# Designing a nanobody against a diatom Costars protein

How can one protein surface suit both positively charged lysines and an oily loop beside them? That is the problem posed by this site on the Costars domain-containing protein of Skeletonema marinoi. All structures and binding outcomes here come from computation, and none is measured.

Target sequence: MIMSNSASIVNEVEERLNNEIEQLKKDIWRVGDPEKPQVAFGELFDDEQTQQHYEGLAATLKAAKKRGIVTYKSPILLKGAHDKVMVNLVDTSPQGESETTTNGVSSSKE

Starting nanobody: EVQLVESGGGLVQAGGSLRLFCAASGFTFRFDDVAWLRQAPGKRREWVALIEDDGDLQYADSVKDRFTISRDNAKNTVSLQMNSLKPEDTAIYFCARQNSRGDDLWGQGTQVTVSS

Residues are numbered sequentially along each chain, without an antibody numbering scheme. Every substitution is in the binder, and each mutant is made from and compared with the baseline, the best design so far.

1. Binder S100, in CDR3, only grazes target A59. True or false: S100H weakens predicted binding. False; it barely shifts, and the baseline stays. Histidine also just grazes A59, so the larger ring appears to add little.

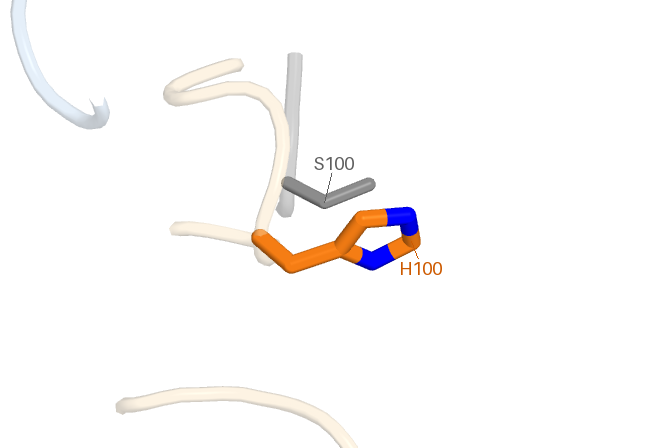
S100H, with no target residue near enough to draw; close-ups show old side chains in gray, new ones in orange and target residues in blue. The close-ups each come from a single predicted structure, whose polar contacts are dashed; some don't hold up in repeat predictions, and the text doesn't count them.

2. Binder D53, in CDR2, forms a salt bridge with target K62, while D104, in CDR3, rests on target L78 and hydrogen-bonds to the K79 backbone. Does D53R with D104G compromise binding? Yes, the prediction is worse, and no reliable pose emerges. Arginine may repel the lysine and glycine leaves no side chain for L78, but either could be responsible.

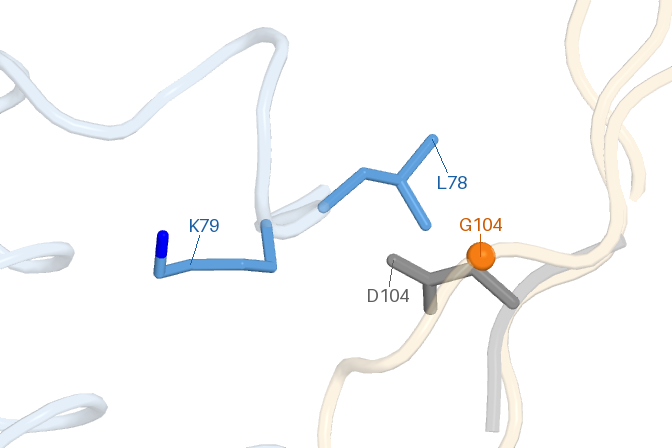
D104G beside target L78 and K79.

3. In CDR3, G102 brushes target A58, and D104 meets target L78 and K79. If the G102S and D104V mutant were made, would it lose grip? No, its predicted grip tightens, and it becomes the baseline. S102 lies against target G56 and A58 and hydrogen-bonds to the backbone of L57 and A58. V104 keeps the L78 contact, though the K79 bond goes, as does binder A96's contact with L78. New backbone bonds and an oily partner for leucine may both help.

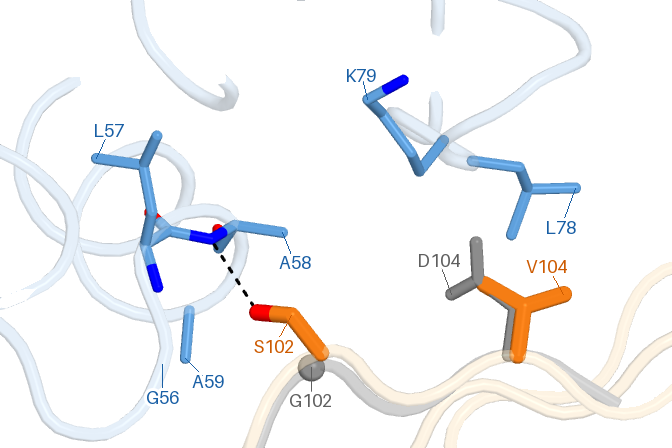
G102S and D104V with target G56 to A59, L78 and K79.

4. In CDR2, L50 sits against target P75 and I76, and D53 pairs with target K62. True or false: L50M with D53N weakens predicted binding. True, and greatly; the binder can no longer be placed with confidence. Asparagine gives up the charge, and flexible methionine may fit less well, but their effects cannot be separated.

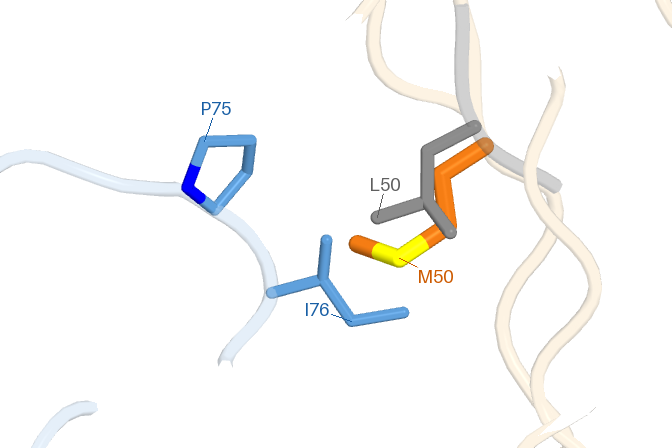
L50M beside target P75 and I76.

5. Binder D33, in CDR1, pairs with target K62, while D56, in CDR2, skims target K66. Tell me if D33E with D56G compromises binding. No, predicted binding is about the same, and the baseline stands. E33 keeps the salt bridge and adds contact with target I76. G56 makes no steady contact, and binder E52 loses its bridge to K66, so gains and losses may cancel.

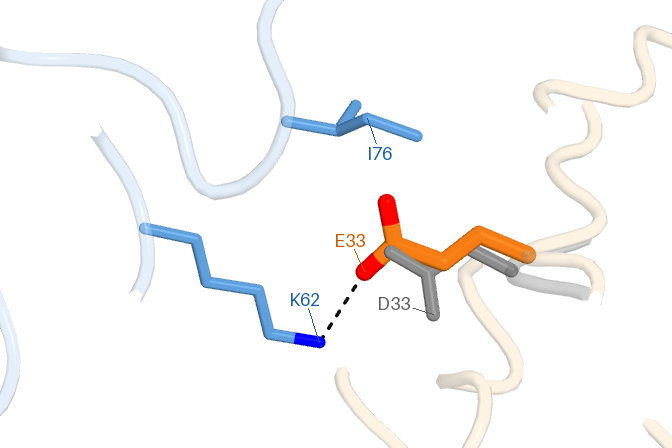
D33E with target K62 and I76.

6. In CDR3, Q98 hydrogen-bonds to the backbone of target L77, and both Q98 and V104 lean on target L78. Would a mutant with Q98L and V104P lose grip? Yes, its predicted grip loosens sharply, with no dependable pose. Leucine's side chain cannot hydrogen-bond, and proline may distort the loop.

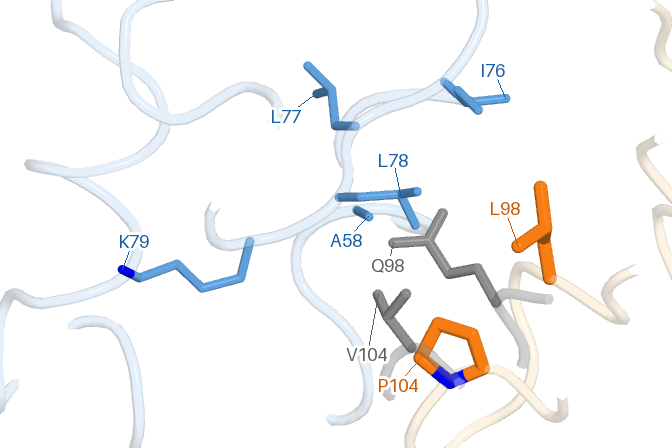
Q98L and V104P near target A58 and I76 to K79.

7. Binder D33 forms a salt bridge with target K62. True or false: D33W makes a weaker binder. True, it is predicted to be far weaker, and its placement is uncertain. With only one substitution, the cause lies at this position: probably the lost charge, the bulky ring or both.

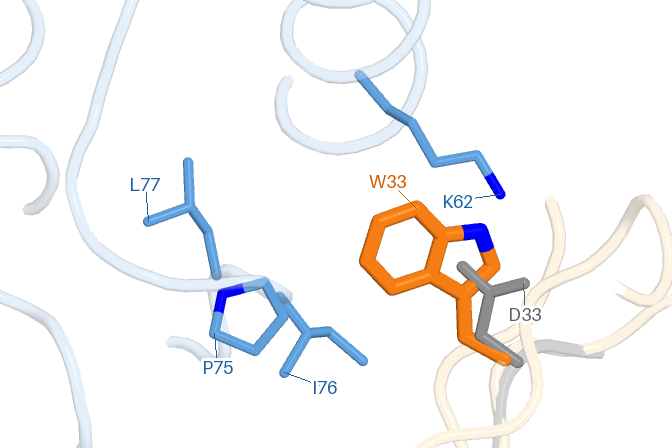
D33W laid onto the earlier design's pose, with target K62 and P75 to L77.

8. Binder L50 contacts target P75 and I76. Tell me if L50V compromises binding. It doesn't; predicted binding strengthens, and this mutant is the new baseline. Valine keeps both contacts, and binder D56 gains a salt bridge with target K66, although S102 loses its packing against target A58. The shorter side chain may let CDR2 settle more favorably.

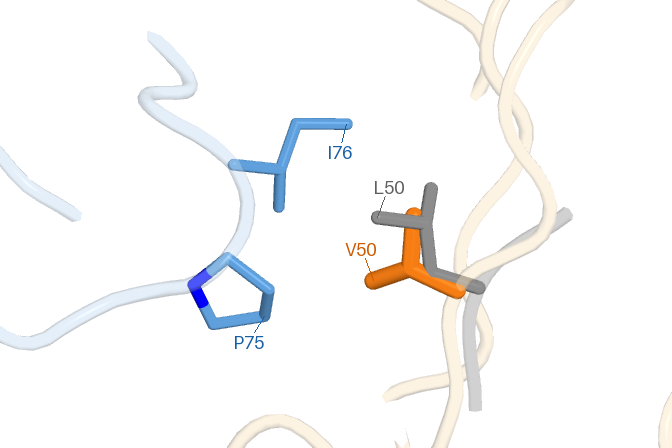
L50V against target P75 and I76.

9. Binder Q98 holds target L77 and L78, while R101, also in CDR3, grazes target E55 and G56. With Q98W and R101N, would the grip loosen? Yes, the predicted loss is large, and no convincing pose is found. Tryptophan may be unable to reproduce glutamine's backbone bond, and losing a positive charge near E55 could contribute.

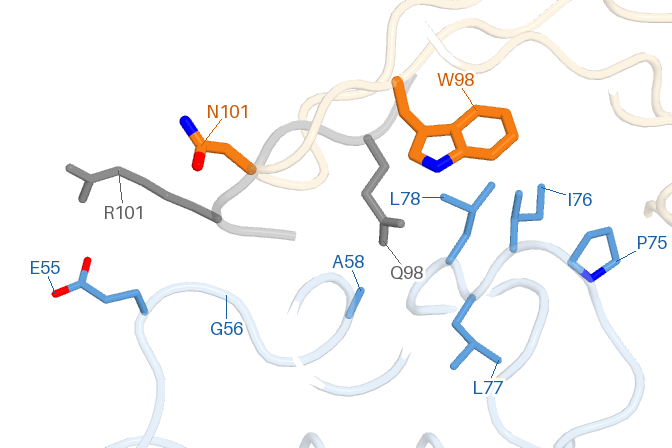
Q98W and R101N near target E55, G56, A58 and P75 to L78.

10. Binder D33 pairs with target K62, and S102 touches target G56 and bonds to the backbone of L57 and A58. True or false: D33Y with S102R weakens predicted binding. True, severely, leaving no trustworthy pose. Both replace small polar residues with large ones, so crowding and lost polar contacts are plausible causes.

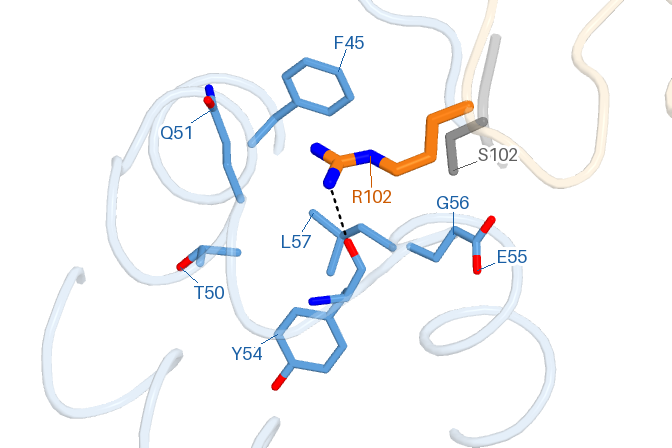
S102R with target F45, Y54, E55, G56 and L57.

11. Binder E52, in CDR2, bridges target K62 and K66, and Q98 holds target L77 and L78. Do E52D and Q98T compromise binding? Yes, it is predicted to be much weaker. D52 reaches only K66, and T98 rests on target I76 and L78 without the L77 bond. Binder D33 gains packing on K62 and I76, and R101 on target E55, but these apparently cannot replace the polar links that the longer side chains make.

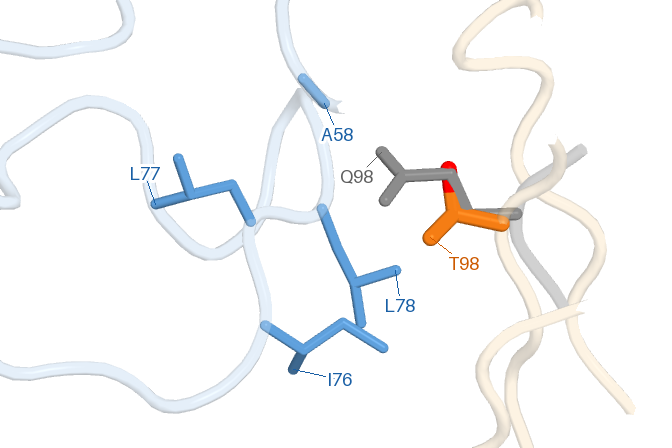
Q98T with target A58 and I76 to L78.

12. Binder A35, in CDR1, lies against target I76. If the A35T mutant were made, would it lose grip? Yes, its predicted grip loosens greatly. Threonine still touches I76, and CDR3 gains contacts, including a bond from S102 to the target A59 backbone, but binder E52 loses target K62. The extra bulk may shift the binder enough to break that bridge.

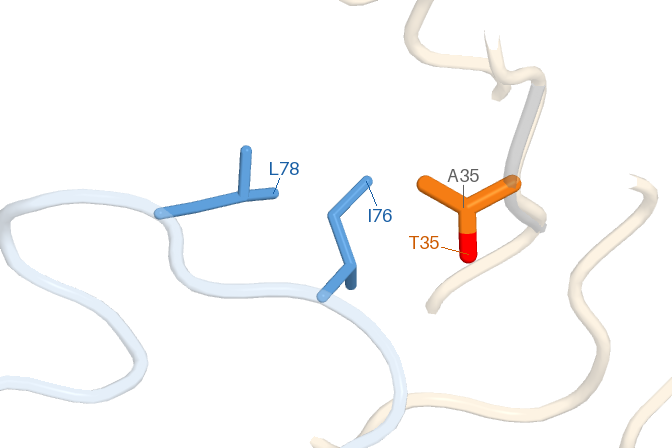
A35T with target I76 and L78, the old binder laid onto the new pose.

13. Binder D56 now pairs with target K66, while S100 brushes target E55, G56 and A59. True or false: D56Q with S100T weakens predicted binding. True, by a wide margin. Q56 merely grazes K66, T100 stays marginal, and binder S102 regains packing on target A58. The lost salt bridge is the likelier cause, though it is not isolated.

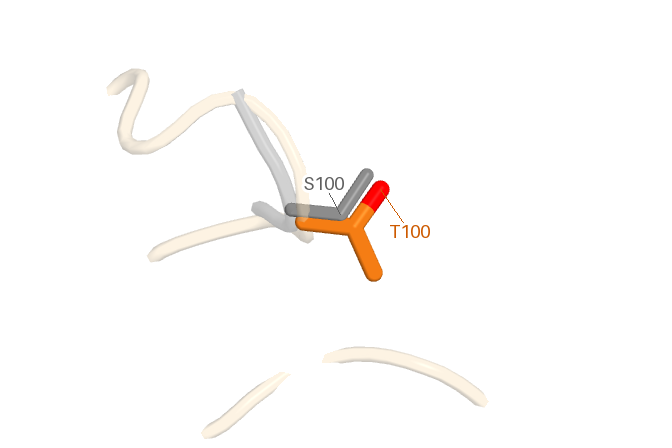
S100T, with no target residue close enough to draw.

14. Binder D33 and D53 both pair with target K62. Tell me if D33Q with D53Y compromises binding. Yes, predicted binding falls steeply, and the pose changes. Y53 lies on target V13, L17, G56 and A59 and hydrogen-bonds to E20, while Q33 skims target A58, L77 and L78. The two acids probably help fix the original orientation, and the new contacts do not compensate.

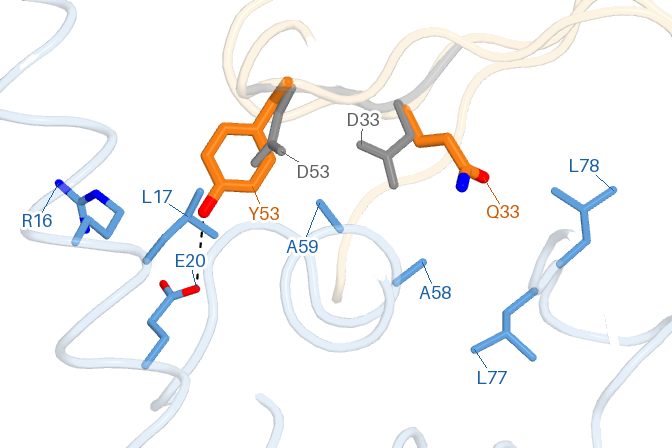
D53Y and D33Q near target L17, E20, A58, A59, L77 and L78, the old binder laid onto the new pose.

15. Binder D54, in CDR2, pairs with target K66, and S102 bonds to the backbone of target L57 and A58. Would D54N with S102K loosen the grip? Yes, markedly in the prediction, which gives no secure pose. One substitution removes a lysine's partner, and the other puts a long, charged chain where serine fits closely. Either could explain it.

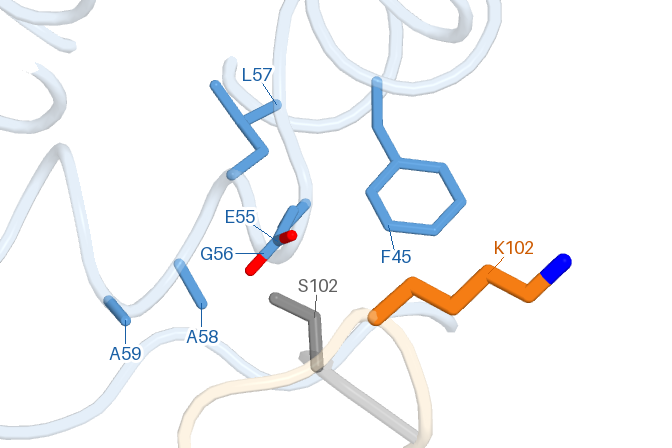
S102K with target F45 and E55 to A59.

16. Binder F29, in CDR1, has no steady target contact, and S100 brushes target E55, G56 and A59. True or false: F29L with S100H weakens predicted binding. False, it strengthens, and both substitutions join the baseline. L29 has no steady contact either, and H100 brushes the same residues, so contacts do not explain the gain. S100H alone was neutral on an earlier baseline, which is not enough to credit F29L.

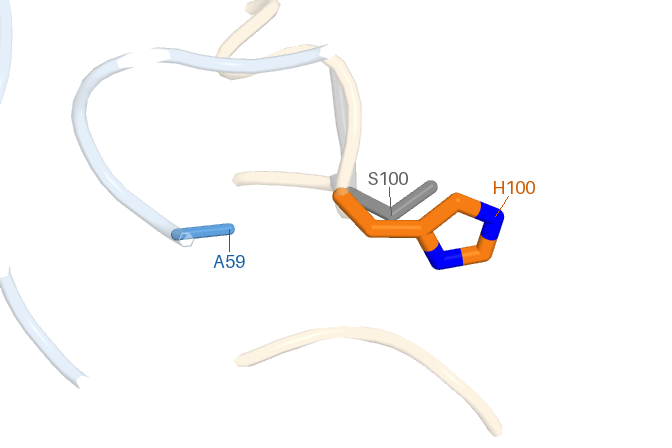
S100H near target A59.

17. Binder D33 pairs with target K62. Tell me if D33E alone compromises binding. Yes, the prediction is far worse. E33 keeps the bridge and touches target I76, but binder D56 loses its bridge to target K66. In mutant 5, D33E came with D56G on a baseline lacking that bridge, which may be why it was tolerated there.

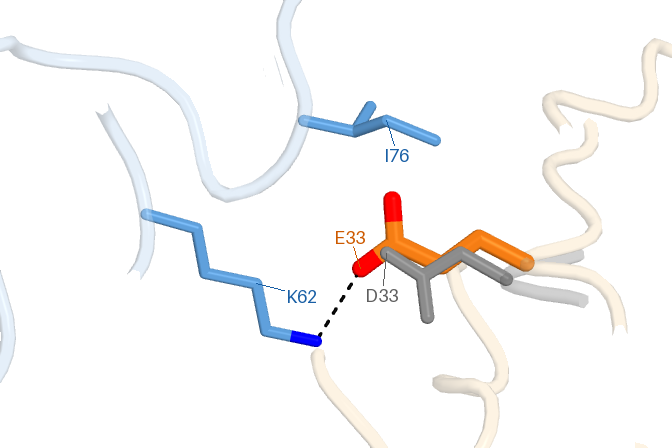
D33E between target K62 and I76.

18. Binder Q98 holds target L77 and L78, and H100 brushes target E55, G56 and A59. If Q98I and H100N were made together, would the grip loosen? Yes, a large loss is predicted, and the pose is unresolved. Isoleucine's side chain cannot bond to the L77 backbone, a likely cost, though H100N may share the blame.

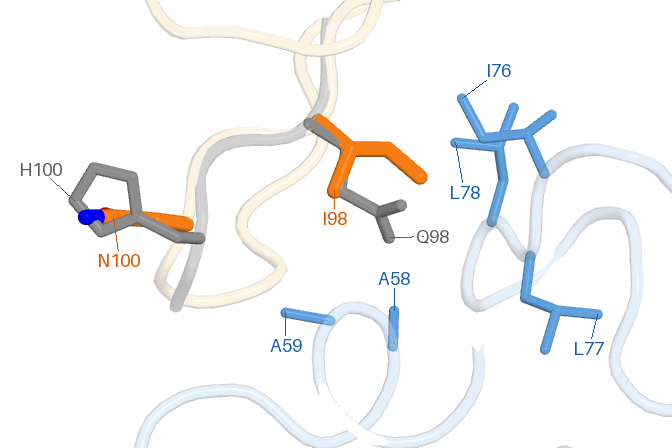
Q98I and H100N near target A58, A59 and I76 to L78.

19. Binder D33 pairs with target K62, while H100 lightly touches target E55, G56 and A59. True or false: D33S with H100F weakens predicted binding. True, it becomes much weaker. F100 rests on E55, but S33 only grazes target I76, and binder E52 loses target K66. The added ring contact seems a poor trade for two salt bridges.

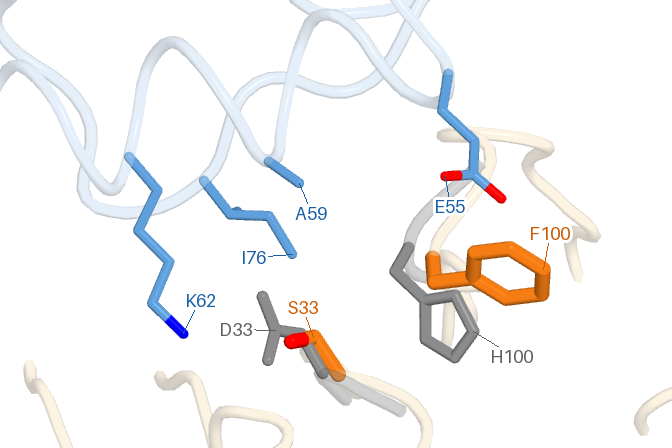
H100F and D33S with target E55, A59, K62 and I76.

The best design overall is mutant 16, carrying F29L, L50V, S100H, G102S and D104V. It is predicted to bind far better than the start, though its modelled interface is only moderately confident.

Final nanobody: EVQLVESGGGLVQAGGSLRLFCAASGFTLRFDDVAWLRQAPGKRREWVAVIEDDGDLQYADSVKDRFTISRDNAKNTVSLQMNSLKPEDTAIYFCARQNHRSDVLWGQGTQVTVSS

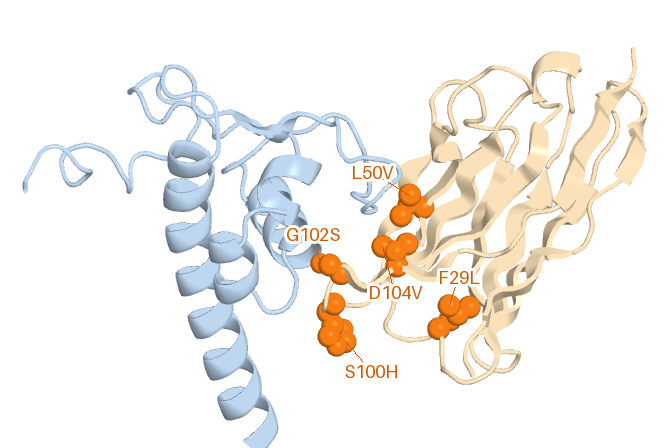
The final complex, with the target pale blue, the binder pale orange and side chains that differ from the start as orange spheres.

What does this target want? The predictions favor a cluster of acids facing its helical lysines: binder D33 and D53 for K62, D54 and D56 for K66, and E52 reaching both. Length appears to matter as well as charge, with aspartate preferred at 33 and glutamate at 52.

For the target's P75 to A81 loop, they favor a nonpolar surface, with compact A35, V50 and V104 alongside the unchanged framework residues L37, W47 and W106. They also favor polar side chains that meet exposed target backbone: binder Q98 for L77, and S102 for L57 and A58. Every replacement of these two residues fares badly, though always alongside another substitution.

The predictions argue against neutralizing the acid cluster, adding bulk at binder positions 33, 35 or 102, and trading salt bridges or the Q98 hydrogen bond for extra packing.